# Reshaping a nanobody against ClgR

The target is the transcriptional regulator ClgR: MASLVREVIGEVLRGARTSQGRTLREVSDAARVSLGYLSEVERGRKEPSSELLNAICDALRVPLSEVLLDAGERMAREERAAHTATTIDASTKIVIPPVVSLAVA

The starting binder is a 123-residue nanobody: QVQLVETGGGLVQPGGSLRLSCTASGFTSIFSITNWVRQAPGKGLEWLSGINNLNGKTYYVDSVKGRFTISRDNAKNTLYLQMNSLQPDDTAVYFCARAYLGRDTSIPSFAYWGQGTQVTVSS

A model of the two together, with the target as the first chain:
Amino acid sequence: MASLVREVIGEVLRGARTSQGRTLREVSDAARVSLGYLSEVERGRKEPSSELLNAICDALRVPLSEVLLDAGERMAREERAAHTATTIDASTKIVIPPVVSLAVA
Amino acid sequence: QVQLVETGGGLVQPGGSLRLSCTASGFTSIFSITNWVRQAPGKGLEWLSGINNLNGKTYYVDSVKGRFTISRDNAKNTLYLQMNSLQPDDTAVYFCARAYLGRDTSIPSFAYWGQGTQVTVSS
Repeated sequence: MASLVREVIGEVLRGARTSQGRTLREVSDAARVSLGYLSEVERGRKEPSSELLNAICDALRVPLSEVLLDAGERMAREERAAHTATTIDASTKIVIPPVVSLAVA
Repeated sequence: QVQLVETGGGLVQPGGSLRLSCTASGFTSIFSITNWVRQAPGKGLEWLSGINNLNGKTYYVDSVKGRFTISRDNAKNTLYLQMNSLQPDDTAVYFCARAYLGRDTSIPSFAYWGQGTQVTVSS
């Protein structure tokens, strides 16, 4: 399933923060945004303006360009996987089959 | 475009050493962890070690600490696994695999895999 741009960017930002061992409070203070706002951005529930995104990247000490390149790579992979997984998706629905696959749905 | 290629496998006697290499190409992401995973004959996948590409932090499963060392040469875009004191139960196909930071980093969520390199430890 294709992710929204804000969801993928949120993942990248969360990965950067947690890799640094920094809390939401530490990064939100440095970026001058509320803790709740940063949390929503990381979870992909808020779309930050370009200015706020840049401030968050500065607070994380990572270049916005690297975040965008990373997000692009992740999205491209998902787009390819969605096309490739059409056959697999039919077999991987939430049905929990026994050894012999049954039409449980 | 993106590719992981493992090399350095082979046959070694018990107690011996090998160094595996994983060369990455085509990746633009630095927000990732690169990992070594092995699969012994008839067994499932076993995570061994990883390195965070953003900050260089390394991780190991307890069973290989002290025997295996993960390292990286950024100039060559190559990850290494130095394996010492090898025993027959280390016999497996060894994979290099890459996971994105900020999401589930367990084996089922690894985004990219190499083809694997065979390591055989026997007399």

The site lies mainly on two helical stretches of ClgR. Its V12, A16, V62 and V67 form a hydrophobic patch, bordered by acidic E11, E66, D70, E73 and E78 and basic R14, R74 and R77. A loop near the target's C-terminus lies alongside. The nanobody starts out touching the site with all three binding loops, CDR1, CDR2 and CDR3.

All structures and binding effects described here are computed, not measured. Residues are numbered sequentially along each chain, without an antibody numbering scheme.

## 1. Y112Q

Swap in Y112Q, at the end of CDR3, and the nanobody is predicted to be a stronger binder. The tyrosine rests against the target's R77, whereas glutamine hydrogen bonds to the target's E73. Elsewhere in the binder, T28 and S29 give up their hydrogen bonds to E73, F27 settles against the target's D70 and E73, and Q1 reaches its R80. The gain may come from the new polar link, the rearrangement or both. Y112Q is carried forward.

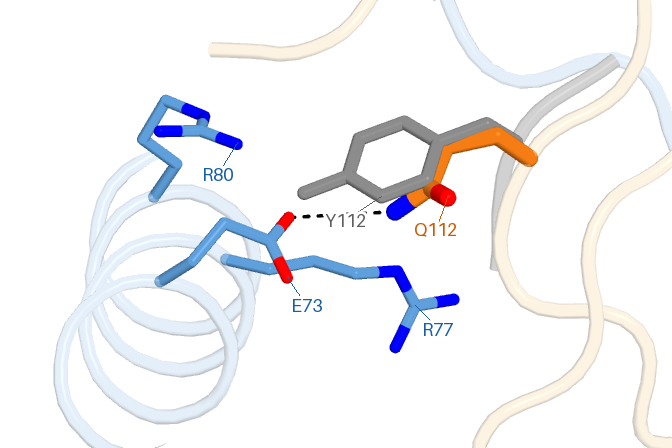
Y112Q beside the target's E73, R77 and R80, with the old side chain gray, the new one orange and target residues blue. Only one of the repeated predictions is pictured each time, with dashes for its possible hydrogen bonds; the description keeps to bonds found in a majority of the models.

## 2. T28N

Modeled here is T28N in CDR1, and it appears to leave binding about where it is in the best design so far. Neither side chain holds a steady contact with ClgR. The binder repositions, losing the hydrogen bond from Q112 to the target's E73 and gaining one from Y100 to the target's R77, perhaps an even trade. T28 stays.

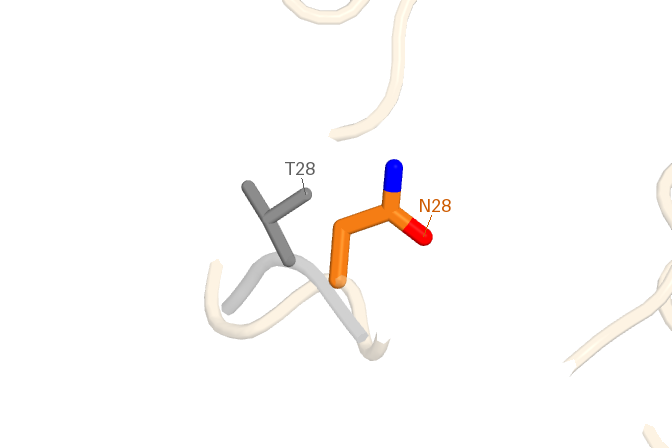
T28N, with the old binder laid onto the new pose and no target residue close enough to draw.

## 3. R103E

With R103E in CDR3, the binder is expected to bind less tightly. Arginine forms salt bridges with the target's E11 and E78, despite lying near its R74 and R77. Glutamate pairs with R77 but puts a negative charge beside E11. The binder moves, and its A111 and Q112 lose their hydrogen bonds to ClgR. The acidic neighbors seem to matter more here than the basic ones, and R103 stays.

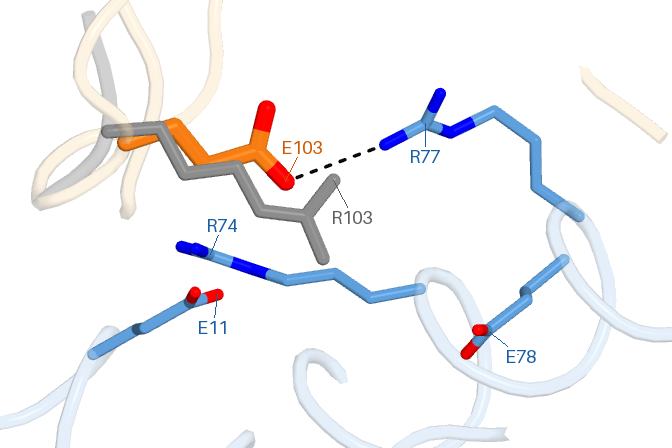
R103E among the target's E11, R74, R77 and E78.

## 4. G102S

Predicted affinity with G102S in CDR3 is severely compromised. Glycine's backbone hydrogen bond to the target's R14 disappears. Serine instead leans on the target's E11, while the binder's R103 loses its salt bridge to that residue and F31 loses its backbone bond to the target's R74. New contacts from the binder's I30 and F110 do not compensate. The loop probably needs the small size or backbone freedom of glycine, which is kept.

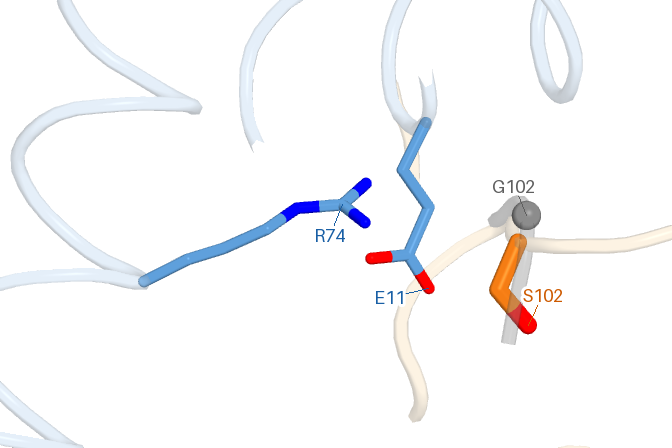
G102S near the target's E11 and R74, with the old binder laid onto the new pose.

## 5. Y100F

This variant carries Y100F in CDR3, and the computed verdict is destabilizing for binding. The ring still lies against the target's E73, R74 and R77, but without a hydroxyl it cannot hydrogen bond to E73. As the binder resettles, its Q112 also lets go of E73, and its R103 of the target's E78. The hydroxyl may help hold these neighbors in place, and tyrosine stays.

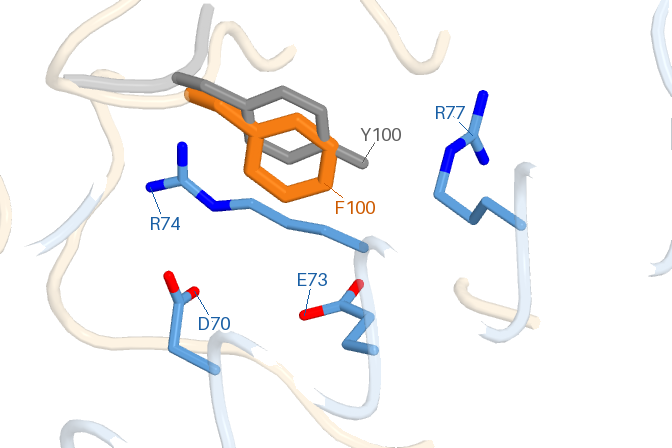
Y100F with the target's D70, E73, R74 and R77.

## 6. F31I

Put F31I into CDR1 and the model gives a weaker binder. Phenylalanine spans the target's hydrophobic patch, touching V12, A16, V62 and V67 as well as E66 and D70. Isoleucine picks up G15 but no longer reaches V62, E66 or V67. The binder adjusts, bringing its L54 to V62 and its I30 to E66, while N52 loses its hydrogen bond to the target's S19. The smaller side chain seems to fill the patch less well, so F31 remains.

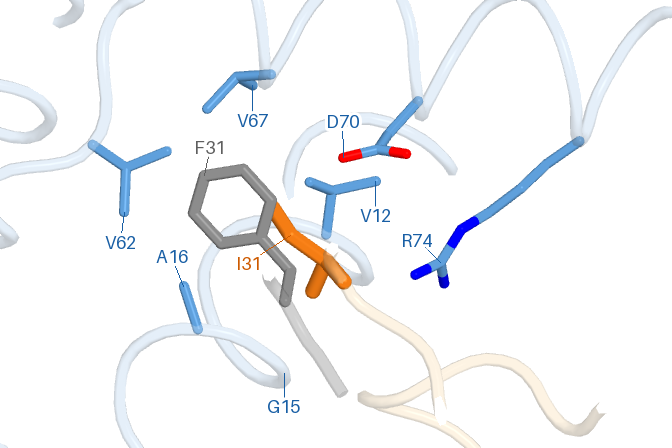
F31I with the target's V12, G15, A16, V62, V67, D70 and R74.

## 7. A111L

The replacement modeled here is A111L in CDR3, and it appears to impair binding greatly. Alanine touches the target's R77 and hydrogen bonds to it through the backbone. Leucine keeps the touch but loses the bond, and the binder's Q112 parts from the target's E73. The extra bulk plausibly pushes this stretch of backbone out of position. Alanine is retained.

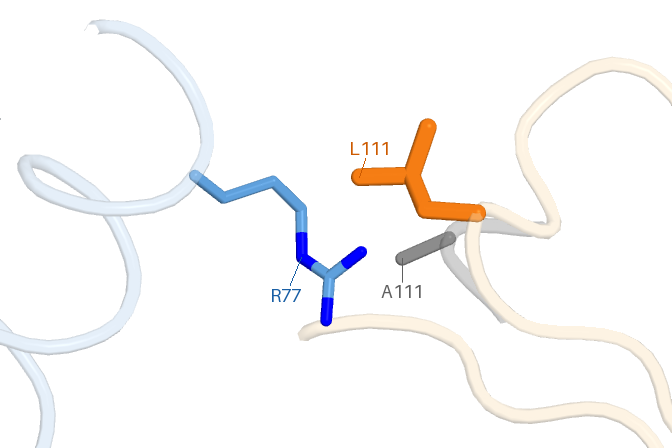
A111L beside the target's R77, with the old binder overlaid on the new pose.

## 8. Y59D

With Y59D in CDR2, the binder is expected to bind more tightly. Tyrosine has no steady target contact, and aspartate only grazes P98 in the target's C-terminal loop. The binder sits differently, and its Q1 leaves the target's R80. These contacts do not explain the gain. Y59D joins Y112Q in the best design so far.

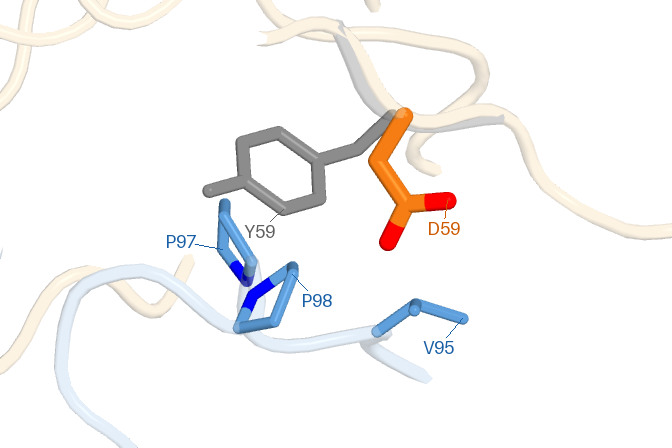
Y59D near the target's V95, P97 and P98, with the old binder overlaid on the new pose.

## 9. Y100I

For Y100I, predicted affinity falls sharply. Tyrosine lies along the target's E73, R74 and R77 and hydrogen bonds to E73. Isoleucine, in an altered pose, touches only R74. A short, branched hydrocarbon offers neither a broad face nor a polar tip, which probably explains the size of the loss. The replacement is dropped.

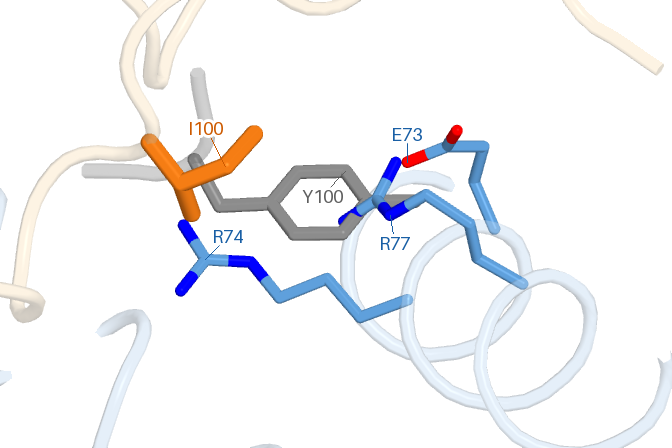
Y100I with the target's E73, R74 and R77.

## 10. Y100Q

The change in this variant is Y100Q, computed to destabilize binding. Glutamine can form hydrogen bonds, but here it only rests against the target's R74, leaving tyrosine's contacts with E73 and R77 unreplaced. The binder's Q1 returns to the target's R80. Polarity without a partner seems insufficient, and Y100 stays.

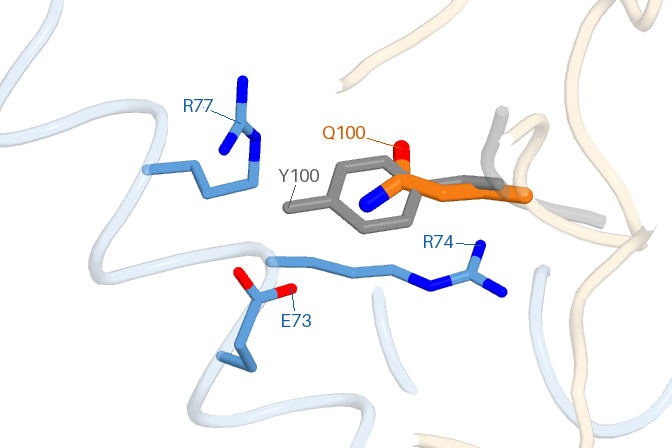
Y100Q with the target's E73, R74 and R77.

## 11. F110T

Swap in F110T, in CDR3, and the binder ends up weaker in the prediction. Both side chains merely brush the target's R77, so the effect is probably indirect. Next door, the binder's A111 stops resting against R77 and Q112 loses its bond to the target's E73. New contacts from the binder's V37, L45 and T105 to the target's C-terminal loop do not make up the difference. F110, which may brace CDR3, is kept.

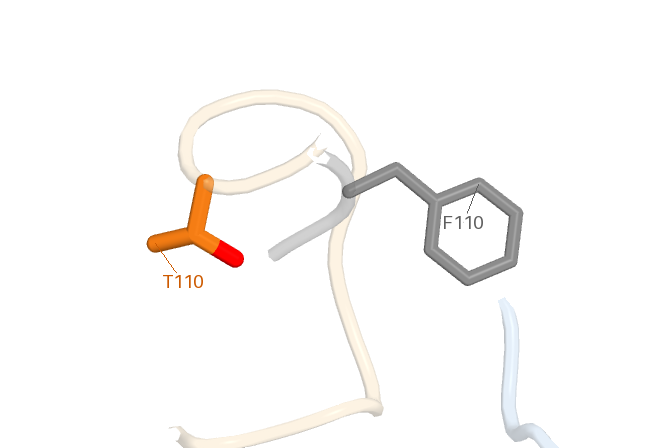
F110T, with the old binder laid onto the new pose and no target residue near enough to show.

## 12. I107P

When I107P is modeled in CDR3, binding appears essentially unaffected. Isoleucine skims the target's T92, while proline sits against its I94. The binder's L45 also meets the target's V95, and Q1 its R80. Added contact with the C-terminal loop seems to bring little, and the replacement is not adopted.

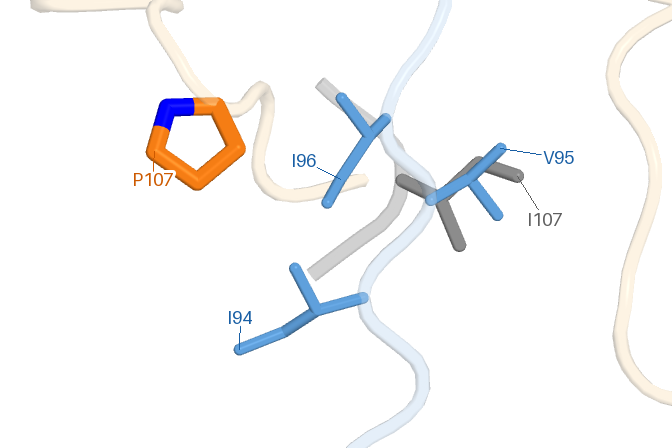
I107P near the target's I94, V95 and I96, with the old binder overlaid on the new pose.

## 13. R103F

With R103F, the binder is expected to bind far less tightly. Phenylalanine leans on the target's R14 but cannot replace arginine's salt bridges to E11 and E78. The binder moves, and its G102 loses the backbone hydrogen bond to R14. Together with R103E, this suggests that the position needs positive charge. Arginine stays.

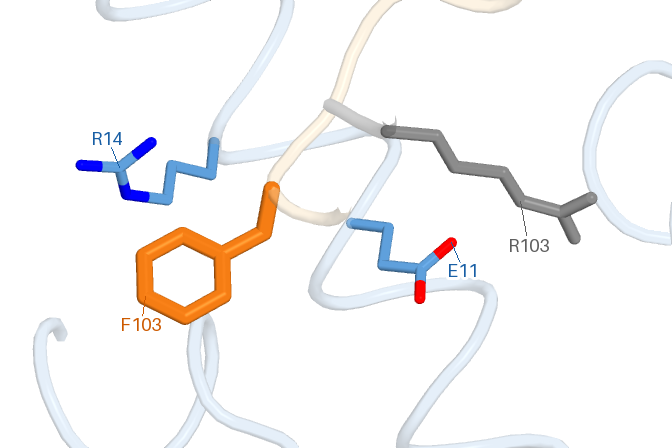
R103F beside the target's E11 and R14, with the old binder laid onto the new pose.

## 14. F31Y

Computed affinity for F31Y is reduced. Tyrosine keeps contact with the target's V12, A16, E66 and D70 and adds a hydrogen bond to E66, but loses V62 and V67. Satisfying the hydroxyl may draw the ring away from those valines, so that a new hydrogen bond comes at the price of hydrophobic contact. Phenylalanine remains.

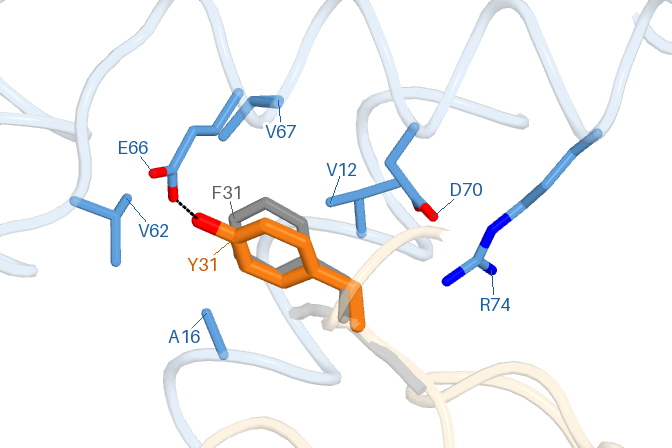
F31Y with the target's V12, A16, V62, E66, V67, D70 and R74.

## 15. F31L

This variant carries F31L, and the predicted verdict is strongly destabilizing for binding. Leucine holds on to the target's A16, V62, V67 and D70 but misses V12 and E66. The binder's Y100 also loses its hydrogen bond to the target's E73, which may deepen the loss. Like isoleucine and tyrosine, leucine covers only part of the patch, and F31 is kept.

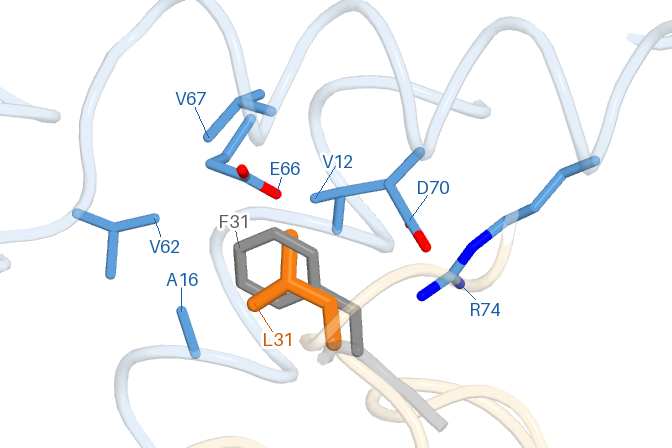
F31L with the target's V12, A16, V62, E66, V67, D70 and R74.

## 16. Y100E

Swap in Y100E and the nanobody is predicted to bind much like the best design so far. Glutamate gives up the target's E73, still touches R74 and forms a salt bridge with R77, although the binder's A111 loses its backbone bond to that arginine. The charge pair plausibly compensates in a way that neutral glutamine cannot. With no clear gain, tyrosine stays.

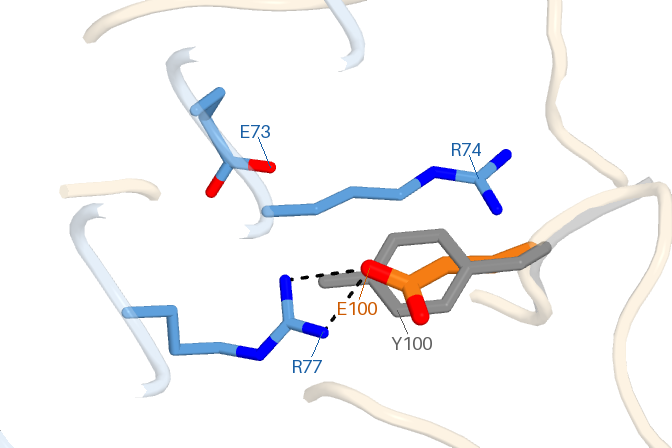
Y100E with the target's E73, R74 and R77, the old binder overlaid on the new pose.

## 17. Q112D

Modeled in this case is Q112D, and it appears to make little difference to binding. Glutamine's hydrogen bond to the target's E73 gives way to a like-charge encounter, but aspartate forms a salt bridge with the target's R77. In the adjusted pose, the binder's Y100 also hydrogen bonds to R77. Gains and losses seem to cancel, and Q112 is retained.

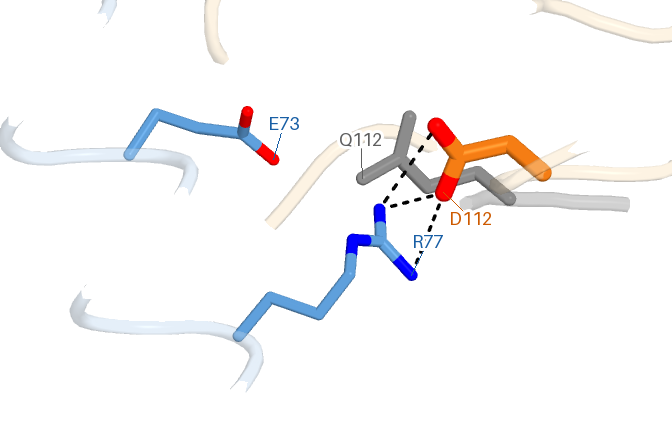
Q112D with the target's E73 and R77.

## 18. F27N

With F27N in CDR1, the binder is expected to bind about as tightly. Phenylalanine lies across the target's L69, D70 and E73, whereas asparagine makes only glancing contact with L69 and E73. The binder reorients, its R98 losing a salt bridge to E73 and its Q1 reaching the target's R80. The contacts do not make clear why this costs so little. F27 stays.

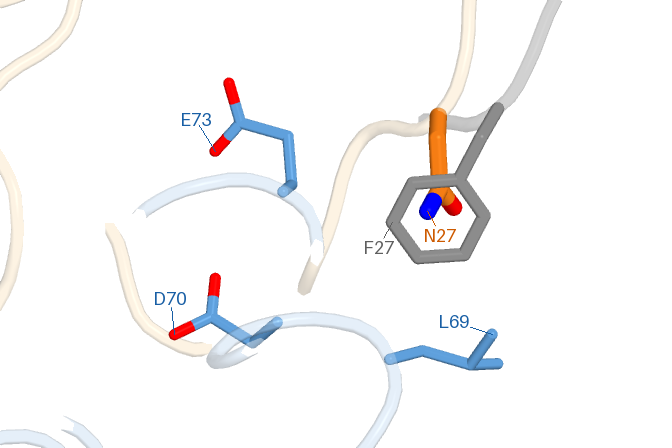
F27N with the target's L69, D70 and E73.

## 19. Y100F

For Y100F, now in a design that includes Y59D, predicted affinity is lower. The ring again keeps its neighbors but loses the hydrogen bond to the target's E73. The binder's Q112 loses its own bond to E73, and A111 no longer rests against the target's R77. The same result in both backgrounds supports a role for the hydroxyl, and tyrosine is kept.

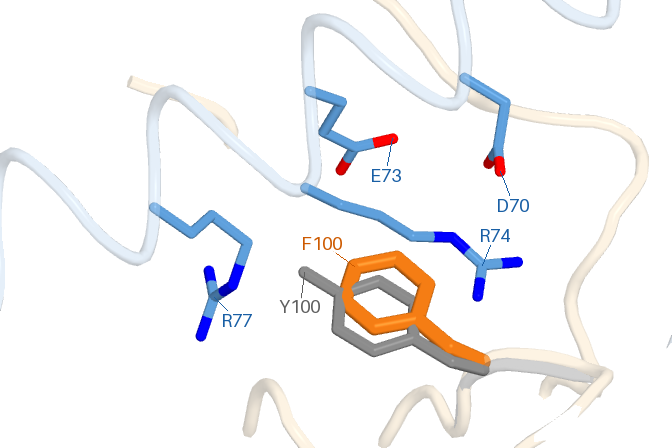
Y100F with the target's D70, E73, R74 and R77, the old binder laid onto the new pose.

## What ClgR wants from a binder

The best design overall carries Y112Q and Y59D and is predicted to bind far better than the starting nanobody, with a confidently modeled interface.

Its sequence is: QVQLVETGGGLVQPGGSLRLSCTASGFTSIFSITNWVRQAPGKGLEWLSGINNLNGKTDYVDSVKGRFTISRDNAKNTLYLQMNSLQPDDTAVYFCARAYLGRDTSIPSFAQWGQGTQVTVSS

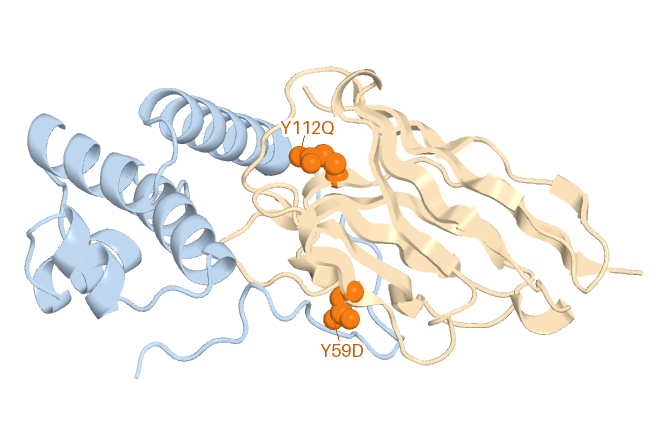
The whole final complex, with the target pale blue, the binder pale orange and the side chains changed by Y59D and Y112Q as orange spheres.

The predictions favor a hydrophobic anchor surrounded by well-placed polar groups. At binder position 31, phenylalanine covers the target's V12, A16, V62 and V67 better than isoleucine, leucine or tyrosine. At 103, arginine pairs with the target's E11 and E78. Positions 100 and 112 appear to need a polar link to the target's E73 or R77, supplied by tyrosine or glutamate at 100 and by glutamine or aspartate at 112. Aspartate is favored over tyrosine at 59, for reasons the contacts leave open.

The models argue against enlarging the binder's G102 or A111, whose backbones bond to target arginines, and against shrinking F110 to threonine, even though it hardly meets ClgR. They also disfavor removing the positive charge at 103 or leaving position 100 without a polar partner. Binder positions 27, 28 and 107 each tolerate the replacement tried, so they look like safer places to vary.